User: How can a nanobody grip a protein surface that mixes greasy side chains with charges and exposed backbone? The target is a phosphohistidine phosphatase from Cytophagales.

Target sequence: MARWLYLMRHAQSAERQSGQHDKDRDLTGTGMKEAATIGHFLKKNNYDVDLIVSSAAKRAESTARLVHGILNLKTEIHVEESLYEASVRNLLELTCGLDDGFKNILLIGHNPYISYFAELLTKAEIGSMATAGLVSIQFEISKWAEVTEGSGSFENYIHPSIIE

Starting nanobody: QVQLVESGGGLVQAGGSLRLSCAASGRTSSIFYMGWFRQAPGKERESVAAIIGSRGALHYADSVKGRFTISRDNSKNTVYLQMNSLKPEDTAVYYCAALGFSDGKIRRLAAYWGQGTQVTVSS

Modelled complex:
């Protein structure tokens, strides 16, 4: 049975303002358009997404909210505090602990570790993912706990500049 | 490694049709994106249409939706752009583009471009 993991970097964000905590930085107008572009691409191509898991950073939540709304998903966005500062090891642990009832999961996180994680799972050198970039990875597994290094099949990598 | 060869460009009257082809050769097994970009004189290159992944996800620019259709052959090494109801605004050099991974021990993301084919739509 196929399970899908979609790894997405949050969309373009405003620079940190004086006195602002990094976690509170939000999307630019361009970032909102980027997130919408990806959301519409997924909708038009009938991508199944059962759950969105988002970093607690405002920019990741805003990216998630735009995609969630465009896809008209029934499941609530799961905000995962550990994604904000997740290392590659943390991302793998989180992925292995995902609820097996969800087969198609979108994770929204941060560079560089979201990019490194995509490379870990697929054994491909993708490089630094663009803002709102999304890597689609297929697993032939029955449980998320079976996810390991190199166990994912790279399907595609999309970002706004090649689908806008 | 991968070579892209476009064909099918030319001169056509407004309202007419053209079909562009792009053949990929070489080490094509890792290509996951094939599509078309265009560049009109004095303008930036823009995305037109693409076929993405083994599931064949499609993308079309808003300016060409309903008029252009992208498709690919059974080998997935050739893509076609059927351009109908052509307008003078469609005049541009059309470039085939592909994304995949380079050969060798380390598979690195690579972009490949054709040399372009001219499409001219007269009024």
């Amino acid at each position: 049975m196929a399970r899908w993991l979609y790894l997405m970097r949050h969309a373009q964000s405003a620079e940190r303002q004086s006195g602002q905590h990094d976690k509170d930085r939000d999307l630019t107008g361009t970032g909102m358009k980027e997130a919408a572009t990806i959301g519409h691409f997924l909708k038009k191509n009938n991508y199944d997404v059962d759950l969105i898991v988002s970093s607690a950073a405002k920019r990741a939540e805003s990216t998630a909210r735009l995609v969630h709304g465009i896809l008209n998903l029934k499941t609530e966005i799961h905000v995962e505090e550990s994604l904000y500062e997740a290392s590659v090891r943390n991302l793998l642990e989180l992925t292995c602990g995902l609820d097996d009832g969800f087969k198609n999961i979108l994770l929204i996180g941060h560079n560089p570790y979201i990019s490194y994680f995509a490379e870990l799972l697929t054994k491909a050198e993708i490089g630094s993912m663009a803002t709102a970039g999304l890597v689609s990875i297929q697993f032939e597994i029955s449980k998320w706990a079976e996810v390991t290094e190199g166990s994912g099949s790279f399907e595609n990598y999309i970002h706004p500049s090649i689908i806008e | 490694q991968v070579q892209l060869v476009e064909s099918g460009g030319g001169l056509v009257q407004a309202g007419g049709s053209l079909r562009l082809s792009c053949a990929a050769s070489g080490r094509t097994s890792s290509i996951f994106y094939m599509g078309w970009f265009r560049q009109a004189p004095g303008k930036e290159r823009e995305s037109v249409a693409a076929i993405i992944g083994s599931r064949g996800a499609l993308h079309y620019a808003d300016s060409v939706k309903g008029r252009f259709t992208i498709s690919r052959d059974n080998s997935k090494n050739t893509v076609y752009l059927q351009m109908n109801s052509l307008k003078p605004e469609d005049t541009a050099v059309y470039y085939c583009a592909a994304l995949g991974f380079s050969d060798g021990k380390i598979r690195r993301l690579a972009a490949y471009w054709g040399q372009g084919t001219q499409v001219t739509v007269s009024s």

Advisor: It has to cover the nonpolar patches while giving polar groups partners to replace the water they lose. All structures and outcomes here are computed predictions about the interface, with nothing measured. Residues are numbered sequentially along each chain, with no antibody scheme, and substitutions always refer to the binder.

User: For round one, what would you expect I52L and L58V, both in CDR2, to do to binding?

Advisor: Probably weaken it, so the starting design remains the running best. I52 lies against target F41, N156 and I158, whereas leucine reaches only F41. V58 keeps the backbone hydrogen bond to target N45, but binder Y33 and S54 lose their hydrogen bonds. Poorer fit at 52 is a plausible cause, though neither substitution is isolated.

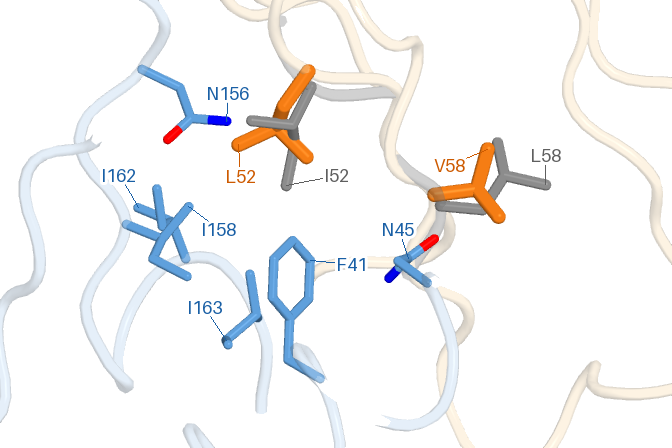
I52L and L58V near target F41, N45, N156 and I158, with old side chains gray, new ones orange and target residues blue. Each close-up shows one of several predicted models, with close polar atoms joined by dashes; the text goes by what most predictions agree on, which may be fewer bonds.

User: Do F32Y in CDR1 and G53Y in CDR2 impair binding?

Advisor: No, predicted binding improves, and this becomes the running best. Y32 keeps phenylalanine's contacts with target F154, N156 and Y157 and adds a hydrogen bond to the Y157 backbone. G53 only grazed the target, and Y53 finds no steady partner. The new hydroxyl at 32 may explain the gain, but the two changes arrive together.

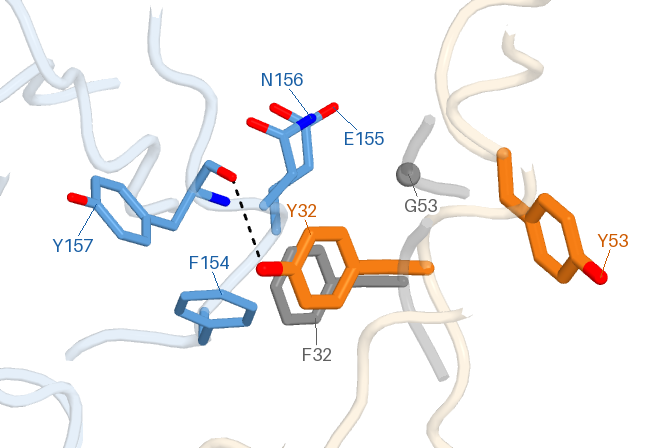
F32Y and G53Y beside target F154, E155, N156 and Y157.

User: Is this binder improved by I52A?

Advisor: It appears not; predicted binding worsens greatly, and the complex cannot be modelled with confidence. A methyl group presumably cannot fill the space isoleucine occupies against target F41, N156 and I158.

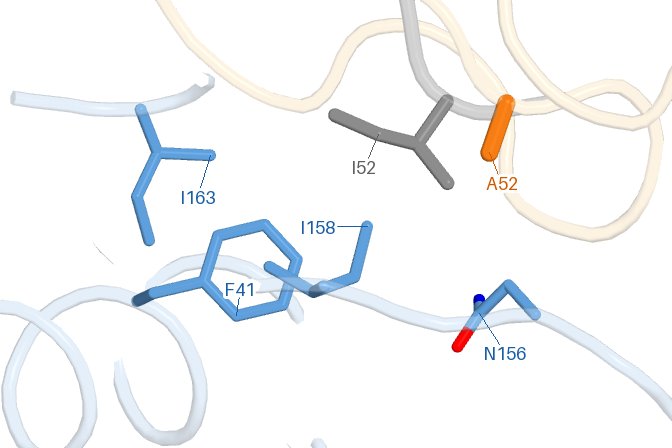
I52A with target F41, N156 and I158.

User: Is the interaction likely to be reinforced by F101A in CDR3?

Advisor: No, it is predicted to be badly undermined. The ring rests against target A124 and F154, while alanine makes no steady contact. Binder R107 also loses its hydrogen bond to the target T122 backbone, so the ring may both cover nonpolar surface and brace the loop.

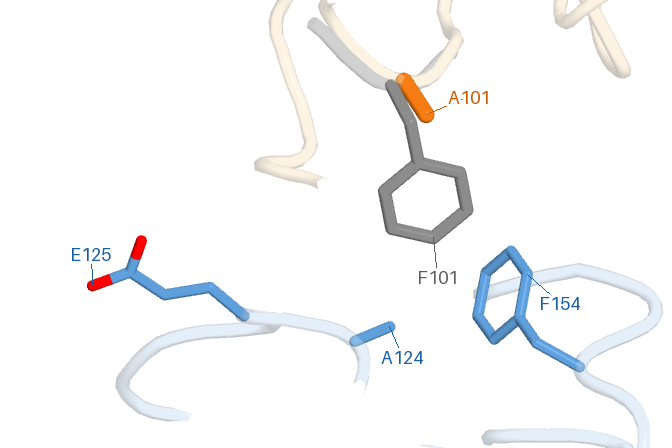
F101A with target A124, E125 and F154.

User: With Y32W and R55M, in CDR1 and CDR2, does the binder become less sticky?

Advisor: Yes, far less in the prediction, with no reliable placement on the target. Tryptophan is bulkier than Y32 and lacks its hydroxyl. Methionine cannot reproduce R55's salt bridge to target E155 or its hydrogen bond to target Y6. Either change could be responsible.

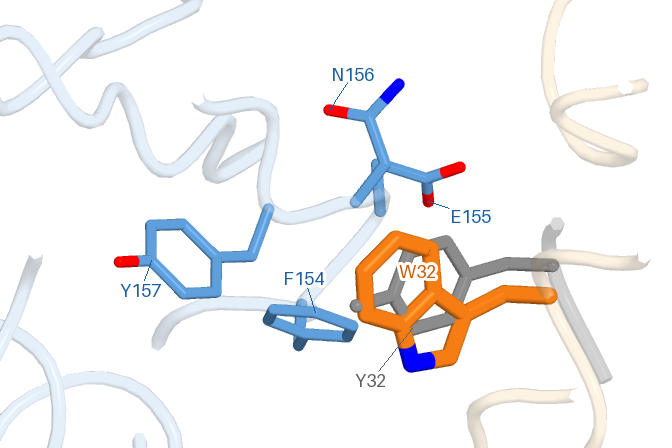
Y32W with target F154, N156 and Y157.

User: What would you expect from R108P in CDR3?

Advisor: Probably much weaker binding; the predicted arrangement becomes uncertain. R108 forms a salt bridge with target E125, and its neighbours R107 and L109 hydrogen bond to that residue backbone to backbone. Proline removes the charge and may also distort this pairing.

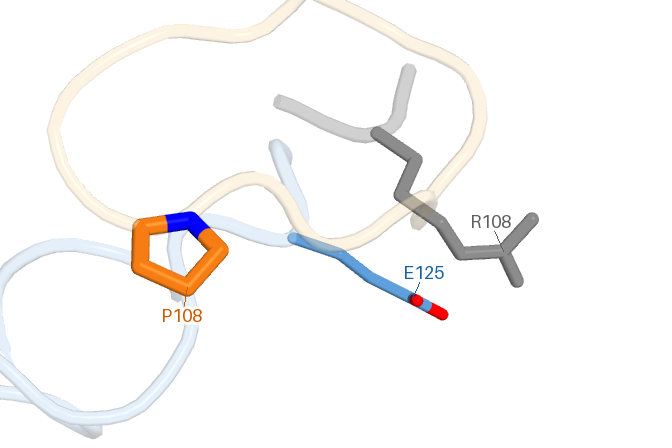
R108P overlaid on the earlier design's pose, beside target E125.

User: Does Y32D impair binding?

Advisor: Yes, predicted binding is severely impaired, and no trustworthy complex emerges. Aspartate replaces the ring lying against target F154 and Y157 with a short, charged group, which is probably costly to bury there.

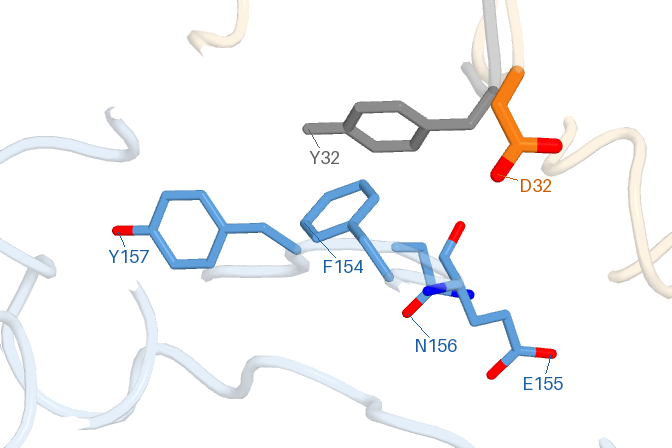
Y32D overlaid on the earlier design's pose, near target F154, E155 and Y157.

User: Is the binder improved by Y32N together with G56D in CDR2?

Advisor: It appears not; modelled binding is far worse. N32 only brushes target F154 and E155, and binder Y33 loses its hold on target I162. Position 56 has no steady contact before or after. G56D may contribute, but the result fits a need for a tyrosine-sized ring at 32.

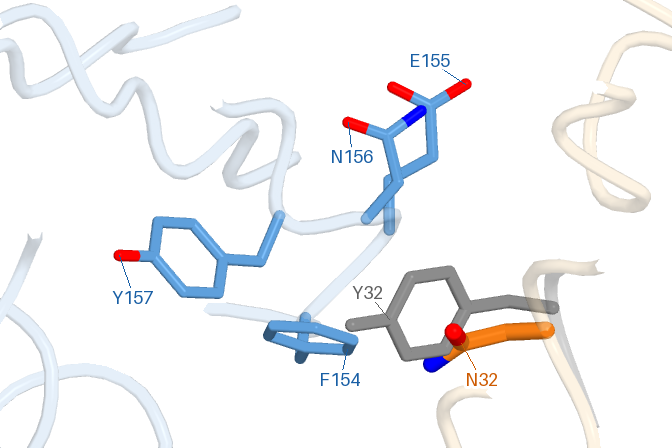
Y32N with target F154, E155, N156 and Y157.

User: Is the interaction likely to be reinforced by L109R in CDR3?

Advisor: No, it is predicted to be greatly undermined, leaving the binder's position unresolved. Leucine nestles against target I126 and Y157, a nonpolar setting that probably suits a long, charged side chain poorly.

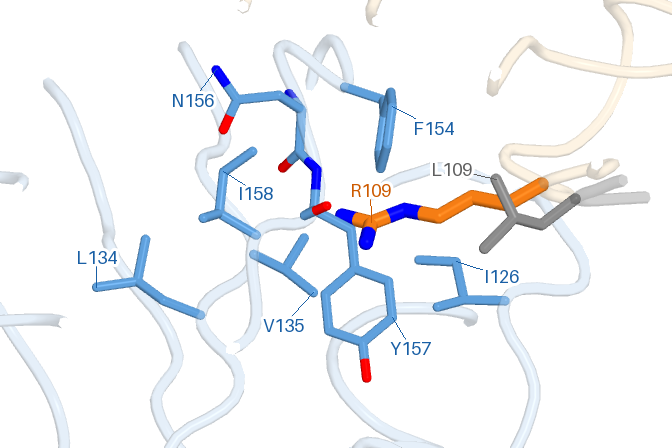
L109R overlaid on the earlier design's pose, near target I126, F154 and Y157.

User: With Y33Q in CDR1, does the binder become less sticky?

Advisor: Yes, it is expected to be much less sticky. Y33 covers target I162 and hydrogen bonds to its backbone, while glutamine makes only glancing contact. Binder Y32 also loses its contacts with target Y157, suggesting that the adjacent tyrosines support each other.

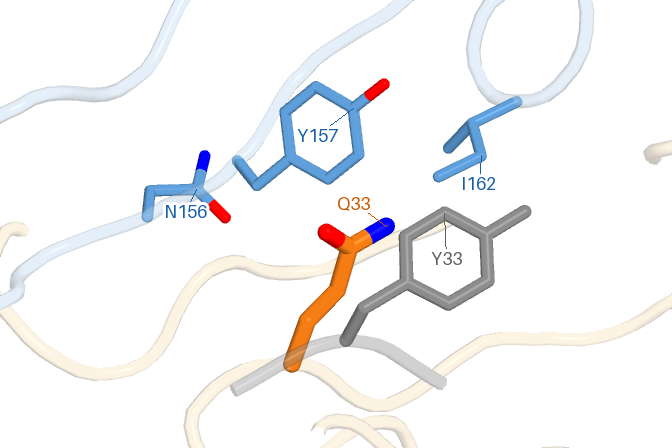
Y33Q with target N156, Y157 and I162.

User: What would you expect S54R in CDR2 and R107Q in CDR3 to do?

Advisor: Probably weaken binding sharply, with no dependable model of the complex. S54 hydrogen bonds to target E155, where arginine could complement the charge but needs much more room. R107 lies along target A124 and hydrogen bonds to the T122 backbone, which the shorter glutamine may not reach. Their effects cannot be separated.

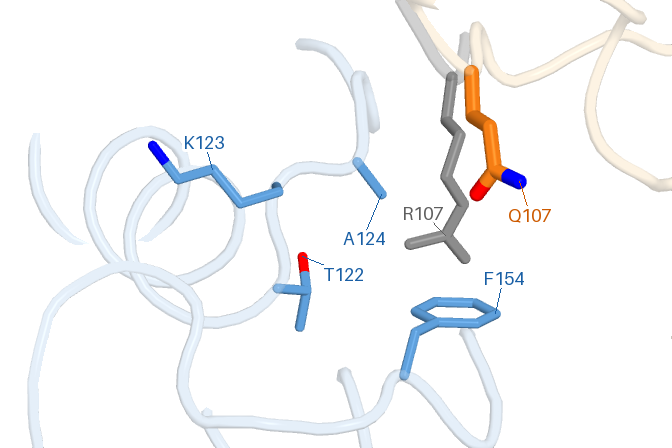
R107Q with target T122, K123 and A124.

User: Do H59Y in CDR2 and I106K in CDR3 impair binding?

Advisor: Yes, predicted binding is impaired. Y59 preserves histidine's contacts with target I163 and E164, including the hydrogen bond to the I163 backbone. K106 only skims target E125, which isoleucine leaned against, and forms no salt bridge. These contacts do not clearly explain the decline.

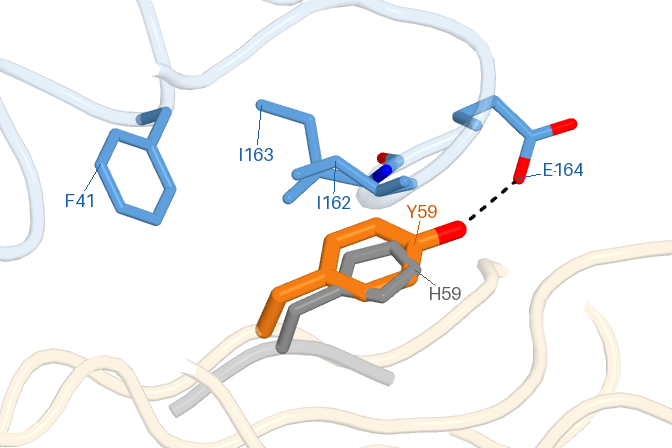
H59Y with target I162, I163 and E164.

User: Is the binder improved by A50I in CDR2 with L109H?

Advisor: It appears not; predicted binding worsens greatly, and the docking is uncertain. A50 sits at the fringe of target I162, where isoleucine might crowd. Histidine, like arginine earlier, brings polarity to leucine's place against target I126 and Y157. Both could matter.

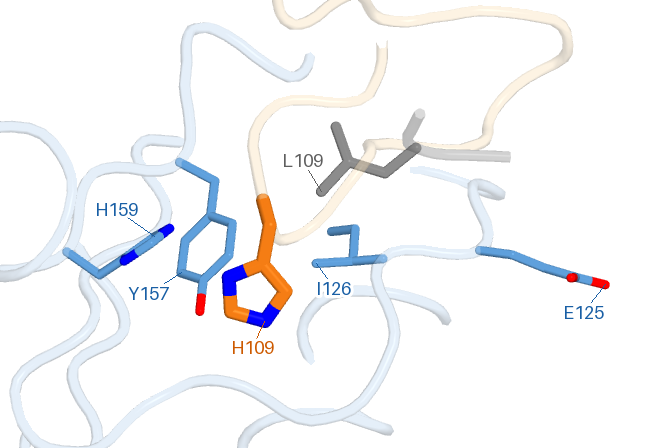
L109H overlaid on the earlier design's pose, near target I126 and Y157.

User: Is the interaction likely to be reinforced by S54P?

Advisor: Yes, the prediction has it reinforced, making this the running best. Proline gives up serine's hydrogen bond to target E155 but stays against that residue. Binder Y53 gains a backbone hydrogen bond to target N156, and framework S47 switches its hydrogen bond from the target I162 backbone to that of E164. Proline may hold CDR2 in a favorable shape.

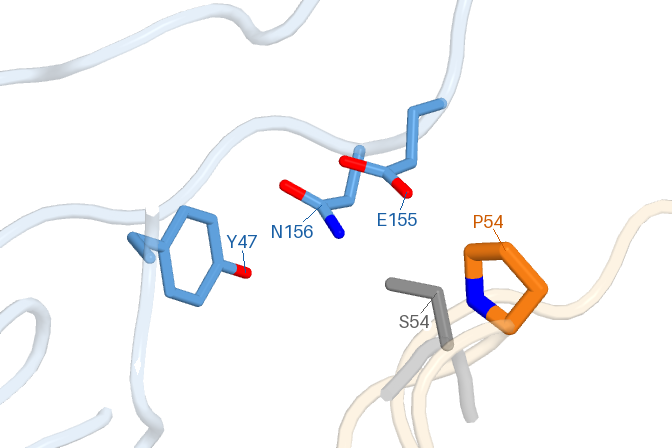
S54P with target Y47, E155 and N156.

User: With I106T and A111S, both in CDR3, does the binder become less sticky?

Advisor: No, it is predicted to become stickier, and both substitutions join the running best. T106 has less contact with target E125 than isoleucine did, and neither residue at 111 steadily meets the target. Binder R107 gains a hydrogen bond to the target K123 backbone, so the benefit may be indirect; its source is unclear.

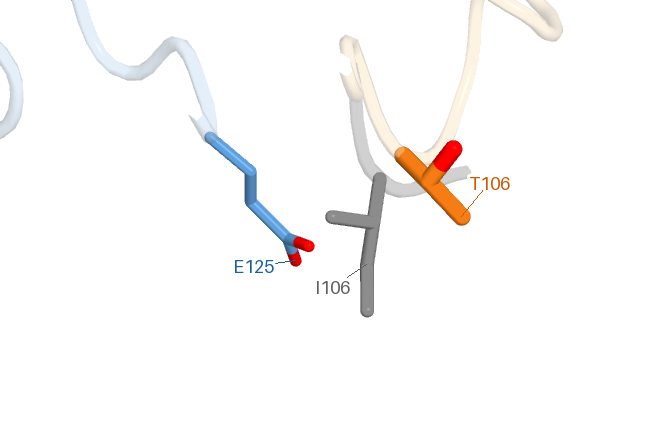
I106T beside target E125.

User: What would you expect from Y33F with P54N?

Advisor: Probably much weaker binding. F33 still covers target I162 but has no hydroxyl for its backbone. N54 scarcely reaches target E155, and the hydrogen bonds from binder Y53 and S47 to target N156 and E164 disappear. Losing the hydroxyl, the proline or both could explain it.

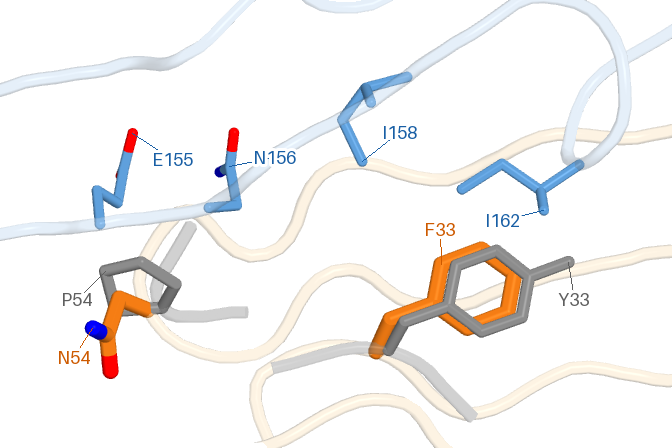
Y33F and P54N with target E155, N156 and I162.

User: Which design comes out best overall?

Advisor: The one carrying F32Y, G53Y, S54P, I106T and A111S. It has a confidently modelled interface and is predicted to bind far better than the start.

Final sequence: QVQLVESGGGLVQAGGSLRLSCAASGRTSSIYYMGWFRQAPGKERESVAAIIYPRGALHYADSVKGRFTISRDNSKNTVYLQMNSLKPEDTAVYYCAALGFSDGKTRRLASYWGQGTQVTVSS

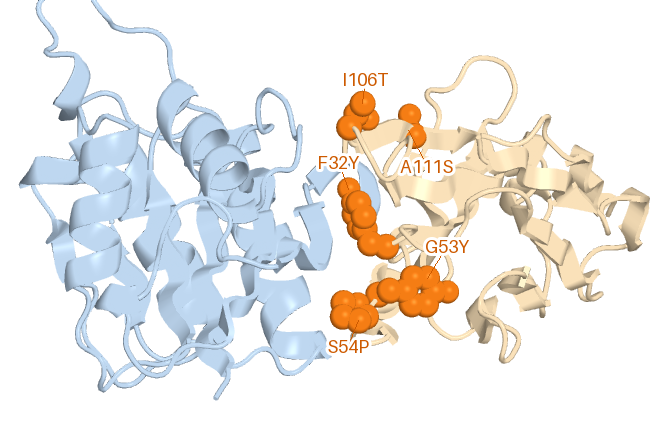
The whole final complex, target pale blue and binder pale orange, with side chains that differ from the start as orange spheres.

User: What does this target want from a binder?

Advisor: The predictions favor tyrosines at binder positions 32 and 33, whose rings cover target F154, Y157 and I162 while their hydroxyls can reach backbone. They favor well-fitted nonpolar side chains: I52 against target F41 and I158, F101 against target A124 and F154, and L109 against target I126 and Y157.

Around that core, they favor proline at 54 and keeping the binder's arginines: R55 for target E155, R108 for target E125, and R107 for the target T122 and K123 backbone. The evidence for R55 and R107 comes only from paired substitutions.

They disfavor shrinking I52 or F101, putting charged or small polar side chains in place of Y32, Y33 or L109, and introducing proline where CDR3 pairs with the target backbone.